The binder covers a patch of an NYN domain-containing protein from Actinomycetota, where an exposed strand edge and hydrophobic side chains lie between helices bearing charged residues. The binder is a nanobody, numbered sequentially along its chain. All structures and binding effects here are computed, not measured.

Target: MPRRPARRAATPASQPPDASTQRTVLVDAENVRRSIWPNIPGDELVALSEDWAREHEVDVVVVFEREGETADEWLIREAARFSPYWLVTSDRELRELAGRGAERVIGGGSFARELLKRR

Starting nanobody: QVQLQESGGGLVQAGGSLRLSCAASGTSLSRFSAGWYRQAPGKERELVASIGLGFSTNYADSVKGRFTISRDNAKNTVYLQMNSLKPEDTAVYYCAVSRVSYIDDESEAAYWGQGTQVTVSS

Predicted structure:
Amino acid sequence: MPRRPARRAATPASQPPDASTQRTVLVDAENVRRSIWPNIPGDELVALSEDWAREHEVDVVVVFEREGETADEWLIREAARFSPYWLVTSDRELRELAGRGAERVIGGGSFARELLKRR
Amino acid sequence: QVQLQESGGGLVQAGGSLRLSCAASGTSLSRFSAGWYRQAPGKERELVASIGLGFSTNYADSVKGRFTISRDNAKNTVYLQMNSLKPEDTAVYYCAVSRVSYIDDESEAAYWGQGTQVTVSS
């Protein structure tokens, strides 16, 4: 039987660090969008984060929960691959587990307010 | 500025195969999730396949088992391998990328290529 290429339903565990030259800002989407009233819609959070990142000459990744994987699980597994990175969350456990390797950790509410001032 | 260029489209007989490529310039794709969309005449554009930053994949039901999305961050390129092509797969195929960890039916891609035509004859 000919071998089909492997399908990937999950992240490969051995992915090497990539070659980006900019800081990567990893955003815990639910933490940020729910840190302020009214909550920021998800698509608006992405657009605002991209505009912010462009102006500050950094890369941004906005991490949402998906079917079968929480944002926390993704961040705990993947964050080190983006070093040097900044982590955006106020969640205490996530700051300890994914933030240990971060160059900087920014609170979700602080980030939300920063994004909304630019509108 | 992200610029995306699709290639690999063309005319193919039903049952055949094509491999689409999406090359990025102006930035590294390593911080983007990616997807392939298609639009047939008179129809809405639809997500065909997506691949996240963690390499997880998602497919439209109509292409599962026939199409495979992949990425090669070292080559700054996203691919769509299309096998067992049907006339119903005839469409303009677009590559798109976004700053989310993955693209799904409910998310919108931020940056788009210009499209490549795929025509499947019976």

At the start, R99 and S101 in the binder's CDR3 form backbone hydrogen bonds with target V62, while V100 rests against target V46 and F64. R31 (CDR1) and L53 (CDR2) meet around target F82. Each mutant is built on and compared with the template, the best design up to that point.

## Mutant 1: F55V, Y111M

F55 (CDR2) has no lasting contact, and Y111 (CDR3) grazes target E50 and R54. Following these replacements, the predicted complex is less stable. V55 only brushes target E78, and M111 loses touch. The binder moves, separating R31 from target F82 and V100 from target V46, which may explain the decline.

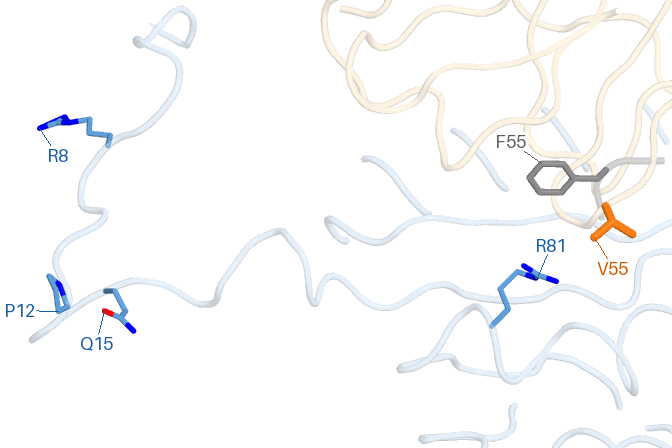
F55V near target R8, P12, Q15 and R81, with the old side chain gray, the new one orange and target residues blue. Dashes in these pictures mark polar contacts in a single prediction; the discussion ignores those that don't recur across predictions.

## Mutant 2: G26S, L53I

G26 (CDR1) makes no regular contact. L53 lies against target V61, W74 and F82, with a backbone hydrogen bond to R81. This pair improves predicted affinity and becomes the template. S26 stays free, and I53 keeps only target V61 and F82 as the binder resettles. The contacts do not explain the gain.

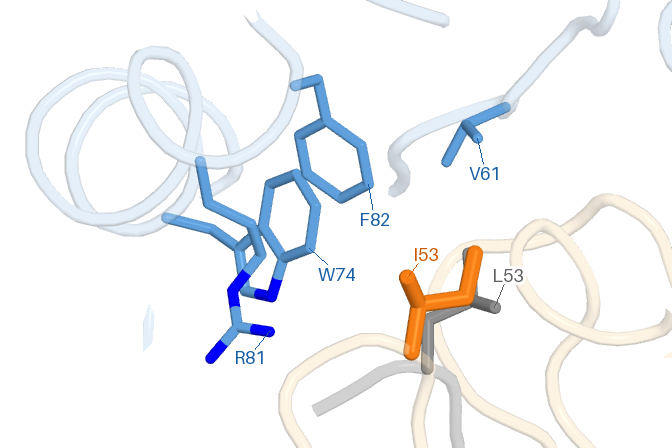
L53I with target V61, W74, R81 and F82.

## Mutant 3: R99K, D105N

R99 lies along target E50 and V60 and forms a salt bridge with D59, while D105 (CDR3) has no partner. Introduced together, the replacements compromise computed affinity. K99 keeps the salt bridge and backbone bonding but loses target V60, and N105 remains unengaged. Arginine's longer, flatter side chain may fill this site better.

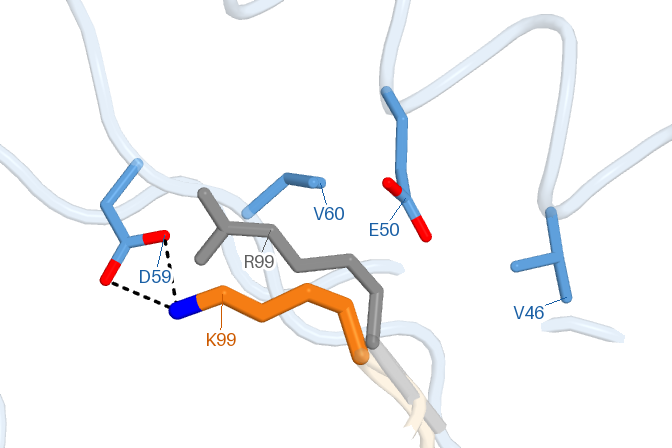
R99K with target V46, E50, D59 and V60.

## Mutant 4: D104N, Y111M

D104 (CDR3) has no stable contact, while Y111 now touches and hydrogen-bonds to target E50. In this mutant, modelled recognition of the target is far poorer. N104 gains nothing, M111 only skims target E50, and the binder shifts. Methionine cannot replace the hydroxyl's bond, but that alone need not account for so large a drop.

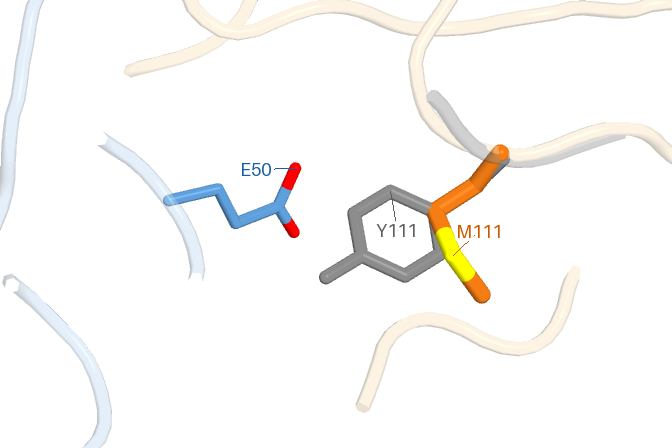
Y111M beside target E50, with the old binder overlaid on the new pose.

## Mutant 5: T57E, D105L

Neither T57 (CDR2) nor D105 engages the target consistently. After both replacements, the predicted complex is much less stable. The new side chains find no partners either, but the binder moves and S56 loses its hydrogen bond to target R66. The cause is unclear and may be indirect.

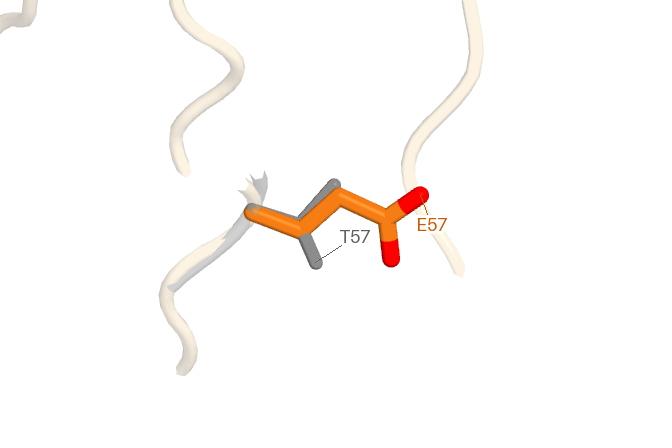
T57E, with the old binder overlaid on the new pose and no target residue close enough to draw.

## Mutant 6: I53E, D104E

I53 sits against target V61 and F82, and D104 is free. These replacements greatly weaken predicted affinity. No reliable binding arrangement emerges, so new contacts cannot be assigned. Pressing a carboxylate into a hydrophobic patch is a plausible cause, although D104E may contribute.

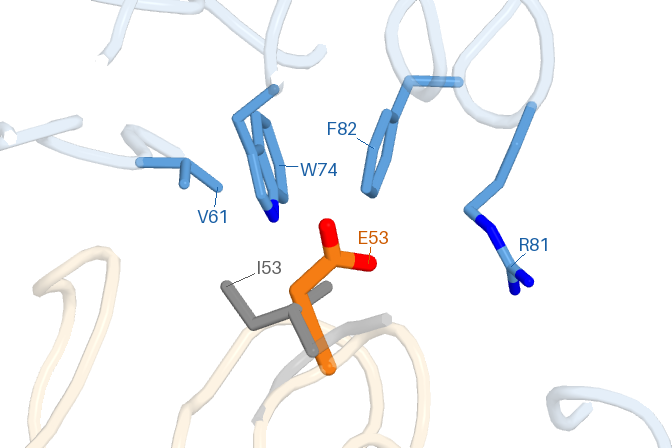
I53E overlaid on the template's pose, with target V61, W74, R81 and F82.

## Mutant 7: V100T, E108Y

V100 touches target V46 and F64, while E108 (CDR3) sits near the similarly charged target D43. Together, the replacements give improved computed affinity, and both are carried forward. T100 retains valine's contacts, and Y108 spreads over target G42, D43 and F64. As the binder adjusts, D104 forms a salt bridge with target R66 and Y102 reaches target E69 and W74. Trading charge repulsion for aromatic contact probably helps, though neither replacement is tested alone.

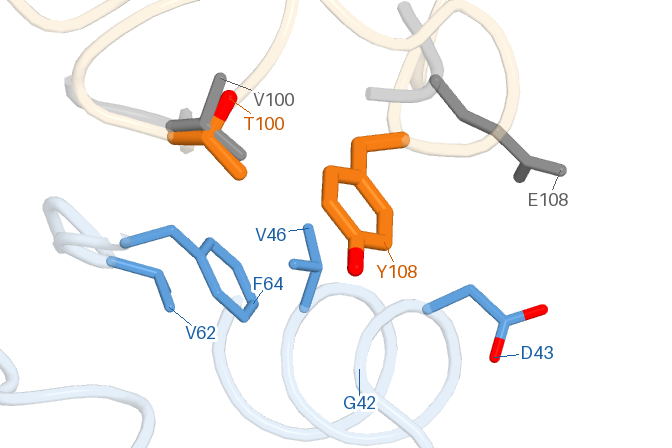
V100T and E108Y with target G42, D43, V46, V62 and F64.

## Mutant 8: F55L, Y111Q

F55 now touches target Q15, and Y111 hydrogen-bonds to target E50. Predicted recognition in this mutant is about the same, and the template stands. Neither L55 nor Q111 holds a contact. Both aromatic contacts therefore look dispensable here, so the lost bond to target E50 is an unlikely full explanation for mutant 4.

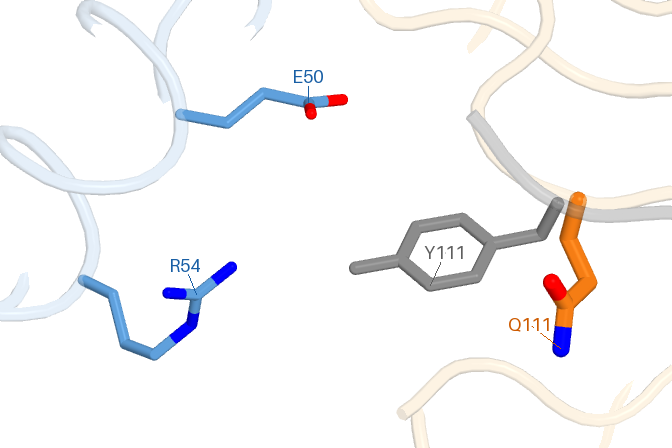
Y111Q with target E50 and R54.

## Mutant 9: R31V, I53V

R31 forms a salt bridge with target D18, hydrogen-bonds to T24 and leans on D59 and F82. I53 touches target V61 and F82. With both replaced, the modelled complex is about equally stable, and the template is unchanged. V31 keeps only the packing, while V53 trades target V61 for W74. Nonpolar cover around target F82 seems to matter more than the arginine's polar bonds.

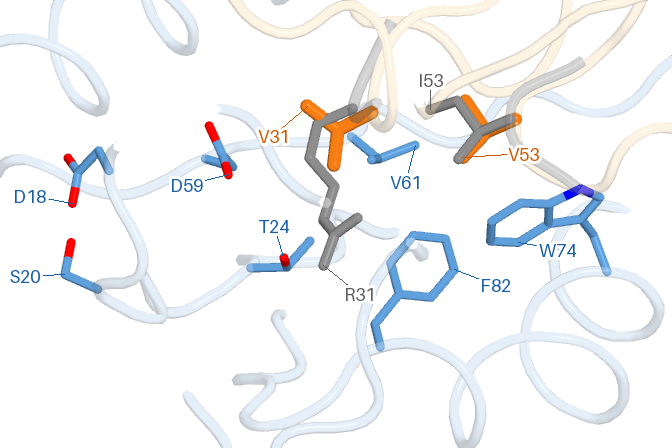
R31V and I53V with target D18, S20, T24, D59, V61, W74 and F82.

## Mutant 10: S26G, D105R

Neither S26 nor D105 has a lasting partner. This combination, which restores the original glycine, improves predicted affinity and becomes the template. Both positions remain unengaged, but binder S101 and S107 gain hydrogen bonds to the target's F64 backbone and D43, respectively, and I53 reaches target W74. A more positive CDR3 may suit the acidic surroundings, though the effect appears indirect and could involve either replacement.

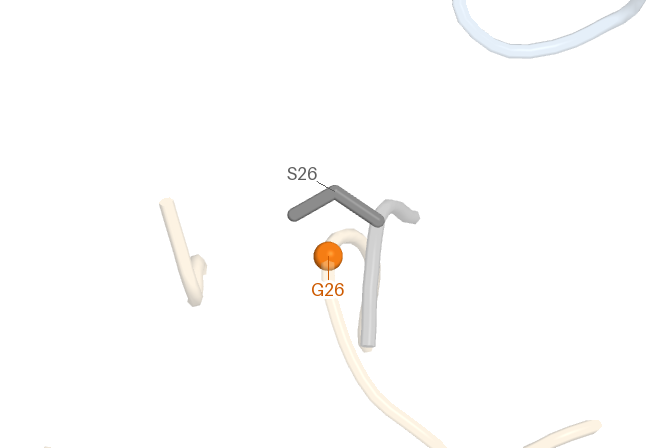
S26G, with the old binder overlaid on the new pose and no target residue within drawing range.

## Mutant 11: Y108K, A110H

Y108 covers target D43, V46 and F64, while A110 (CDR3) just reaches target E50. Introducing the pair compromises computed affinity. K108 forms a salt bridge with target D43 but leaves V46 and F64, and H110 meets target V46. The binder shifts, and the bonds gained by S101 and S107 disappear. The new ion pair apparently fails to make up for the ring's hydrophobic contact.

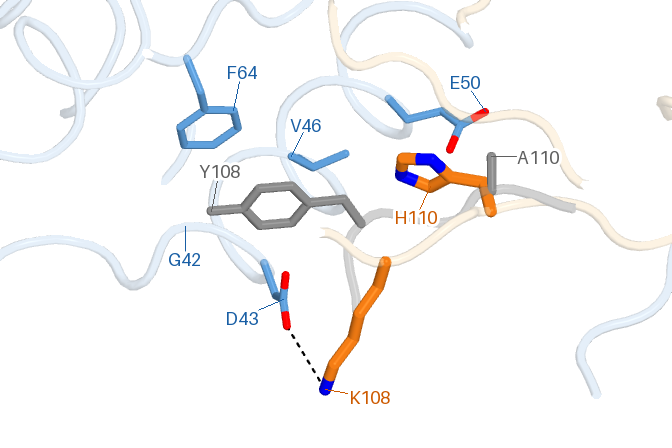
Y108K and A110H with target G42, D43, V46, E50 and F64.

## Mutant 12: R99M, T100Y, S107D

R99 now pairs with target E50 and lies against V60, T100 touches target V46 and F64, and S107 hydrogen-bonds to target D43. Modelled recognition in this mutant is far poorer, with no dependable placement of the binder. Any of the three could be responsible: methionine removes a salt bridge, tyrosine may crowd a small site, and aspartate brings negative charge toward target D43.

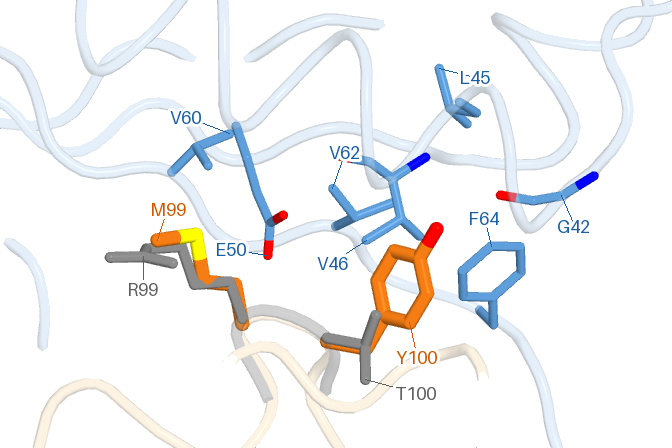
T100Y and R99M overlaid on the template's pose, with target G42, L45, V46, E50, V60, V62 and F64.

## Mutant 13: T100F, S107D

Here R99 stays, while T100, against target V46 and F64, and S107, bonded to target D43, are replaced. The predicted complex is much less stable and again lacks a well-defined arrangement. R99M is thus not needed for such a loss. Bulk at 100 and charge at 107 remain inseparable suspects.

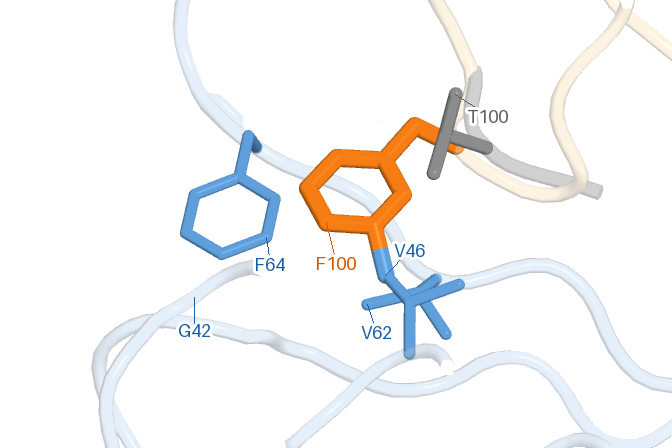
T100F with target G42, V46, V62 and F64.

## Mutant 14: G54D, A110H

G54 (CDR2) grazes target E78 and R81, and A110 grazes target E50. These replacements leave predicted affinity roughly as is, and neither is kept. D54 forms a salt bridge with target R77 and a hydrogen bond to W74, but sits near the acidic E69 and E78, so attraction and repulsion may cancel. H110 touches target E50. Its apparent tolerance here points toward Y108K as the liability in mutant 11.

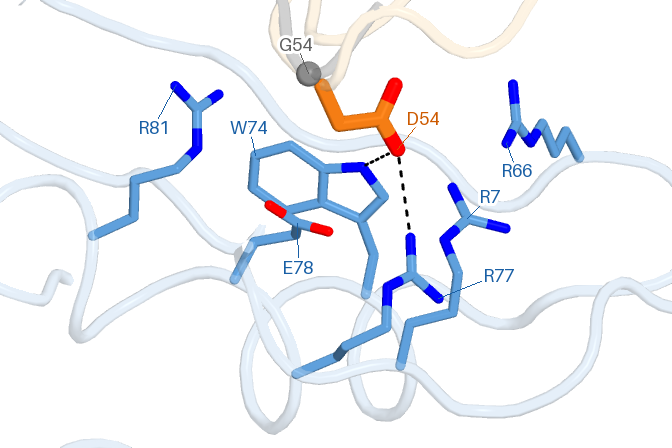
G54D with target R7, R66, W74, R77, E78 and R81, with the old binder overlaid on the new pose.

## Mutant 15: T57N, Y108T

T57 lightly touches target R66, and Y108 covers target D43, V46 and F64. Together, the replacements severely compromise computed affinity. N57 has no regular contact, and T108 only brushes target D43 and V46. As with lysine at 108, target F64 loses both the ring and its backbone bond to binder S101. This supports a need for the aromatic side chain, although T57N may share the blame.

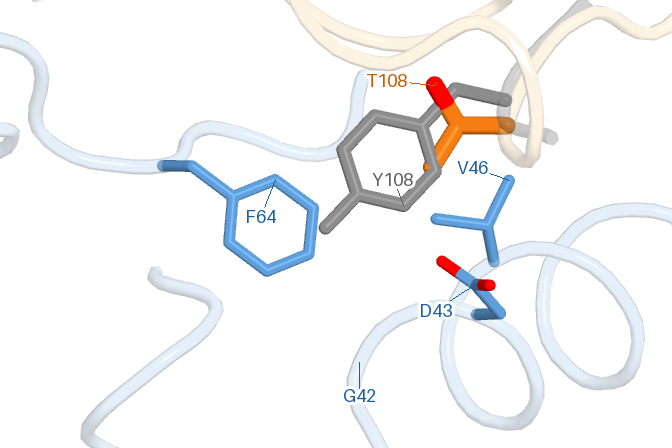
Y108T with target G42, D43, V46 and F64.

## Mutant 16: F32Y, D104L, A110L

F32 (CDR1) has no stable contact, D104 pairs with target R66, and A110 just reaches target E50. In this mutant, predicted recognition is better, and all three replacements are kept. Y32 hydrogen-bonds to target E50 through its added hydroxyl. L104 exchanges the salt bridge for contact with target F64, and L110 lies across target V46, A47 and E50. Broader hydrophobic coverage and the new bond probably outweigh the lost ion pair, but their shares are unknown.

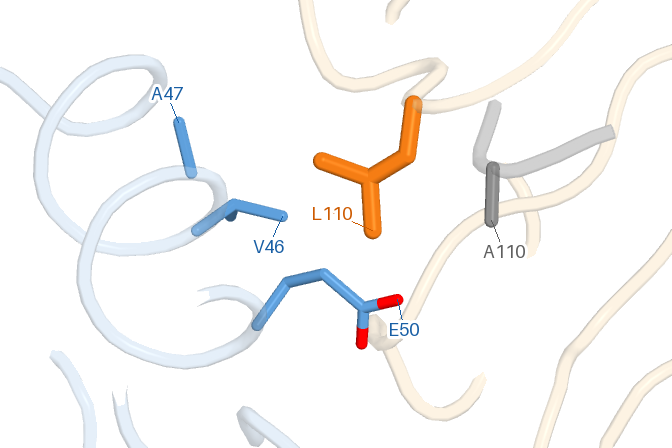
A110L with target V46, A47 and E50.

## What the predictions favor

Mutant 16 is the best design overall, with a confidently modelled interface and a far better predicted result than the start. It carries F32Y, L53I, V100T, D104L, D105R, E108Y and A110L.

Final nanobody: QVQLQESGGGLVQAGGSLRLSCAASGTSLSRYSAGWYRQAPGKERELVASIGIGFSTNYADSVKGRFTISRDNAKNTVYLQMNSLKPEDTAVYYCAVSRTSYILRESYALYWGQGTQVTVSS

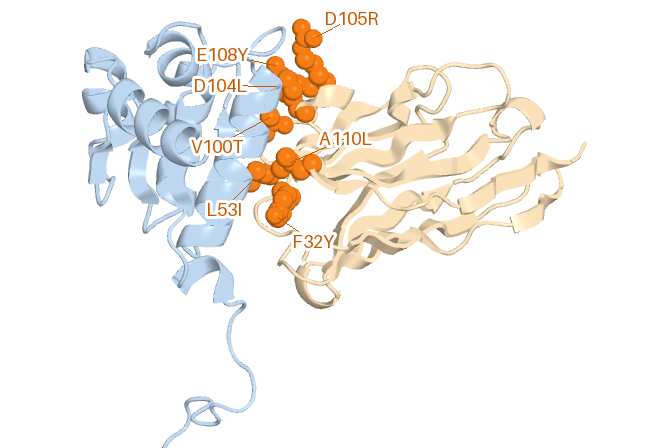
The final complex, with the target pale blue, the binder pale orange and side chains differing from the start as orange spheres.

The predictions favor a CDR3 that pairs with the target's strand at V62, through the backbones of binder R99 and S101. Arginine suits 99, reaching target E50 and D59, while binder Y102 bonds to target R66, E69, W74 and R77.

The target surface around V46 and F64 favors a compact valine or threonine at binder 100, tyrosine at 108, and leucines at 104 and 110. Target F82 favors nonpolar contact from binder 31 and 53, with a branched aliphatic side chain at 53. Tyrosine at binder 32 offers target E50 a hydrogen bond, and arginine at 105 accompanies a predicted gain without direct contact.

The modelled losses argue against acidic residues at binder 53 or near target D43, aromatic bulk at 100, and removal of R99 or Y108. Because every mutant combines replacements, these preferences remain inferences.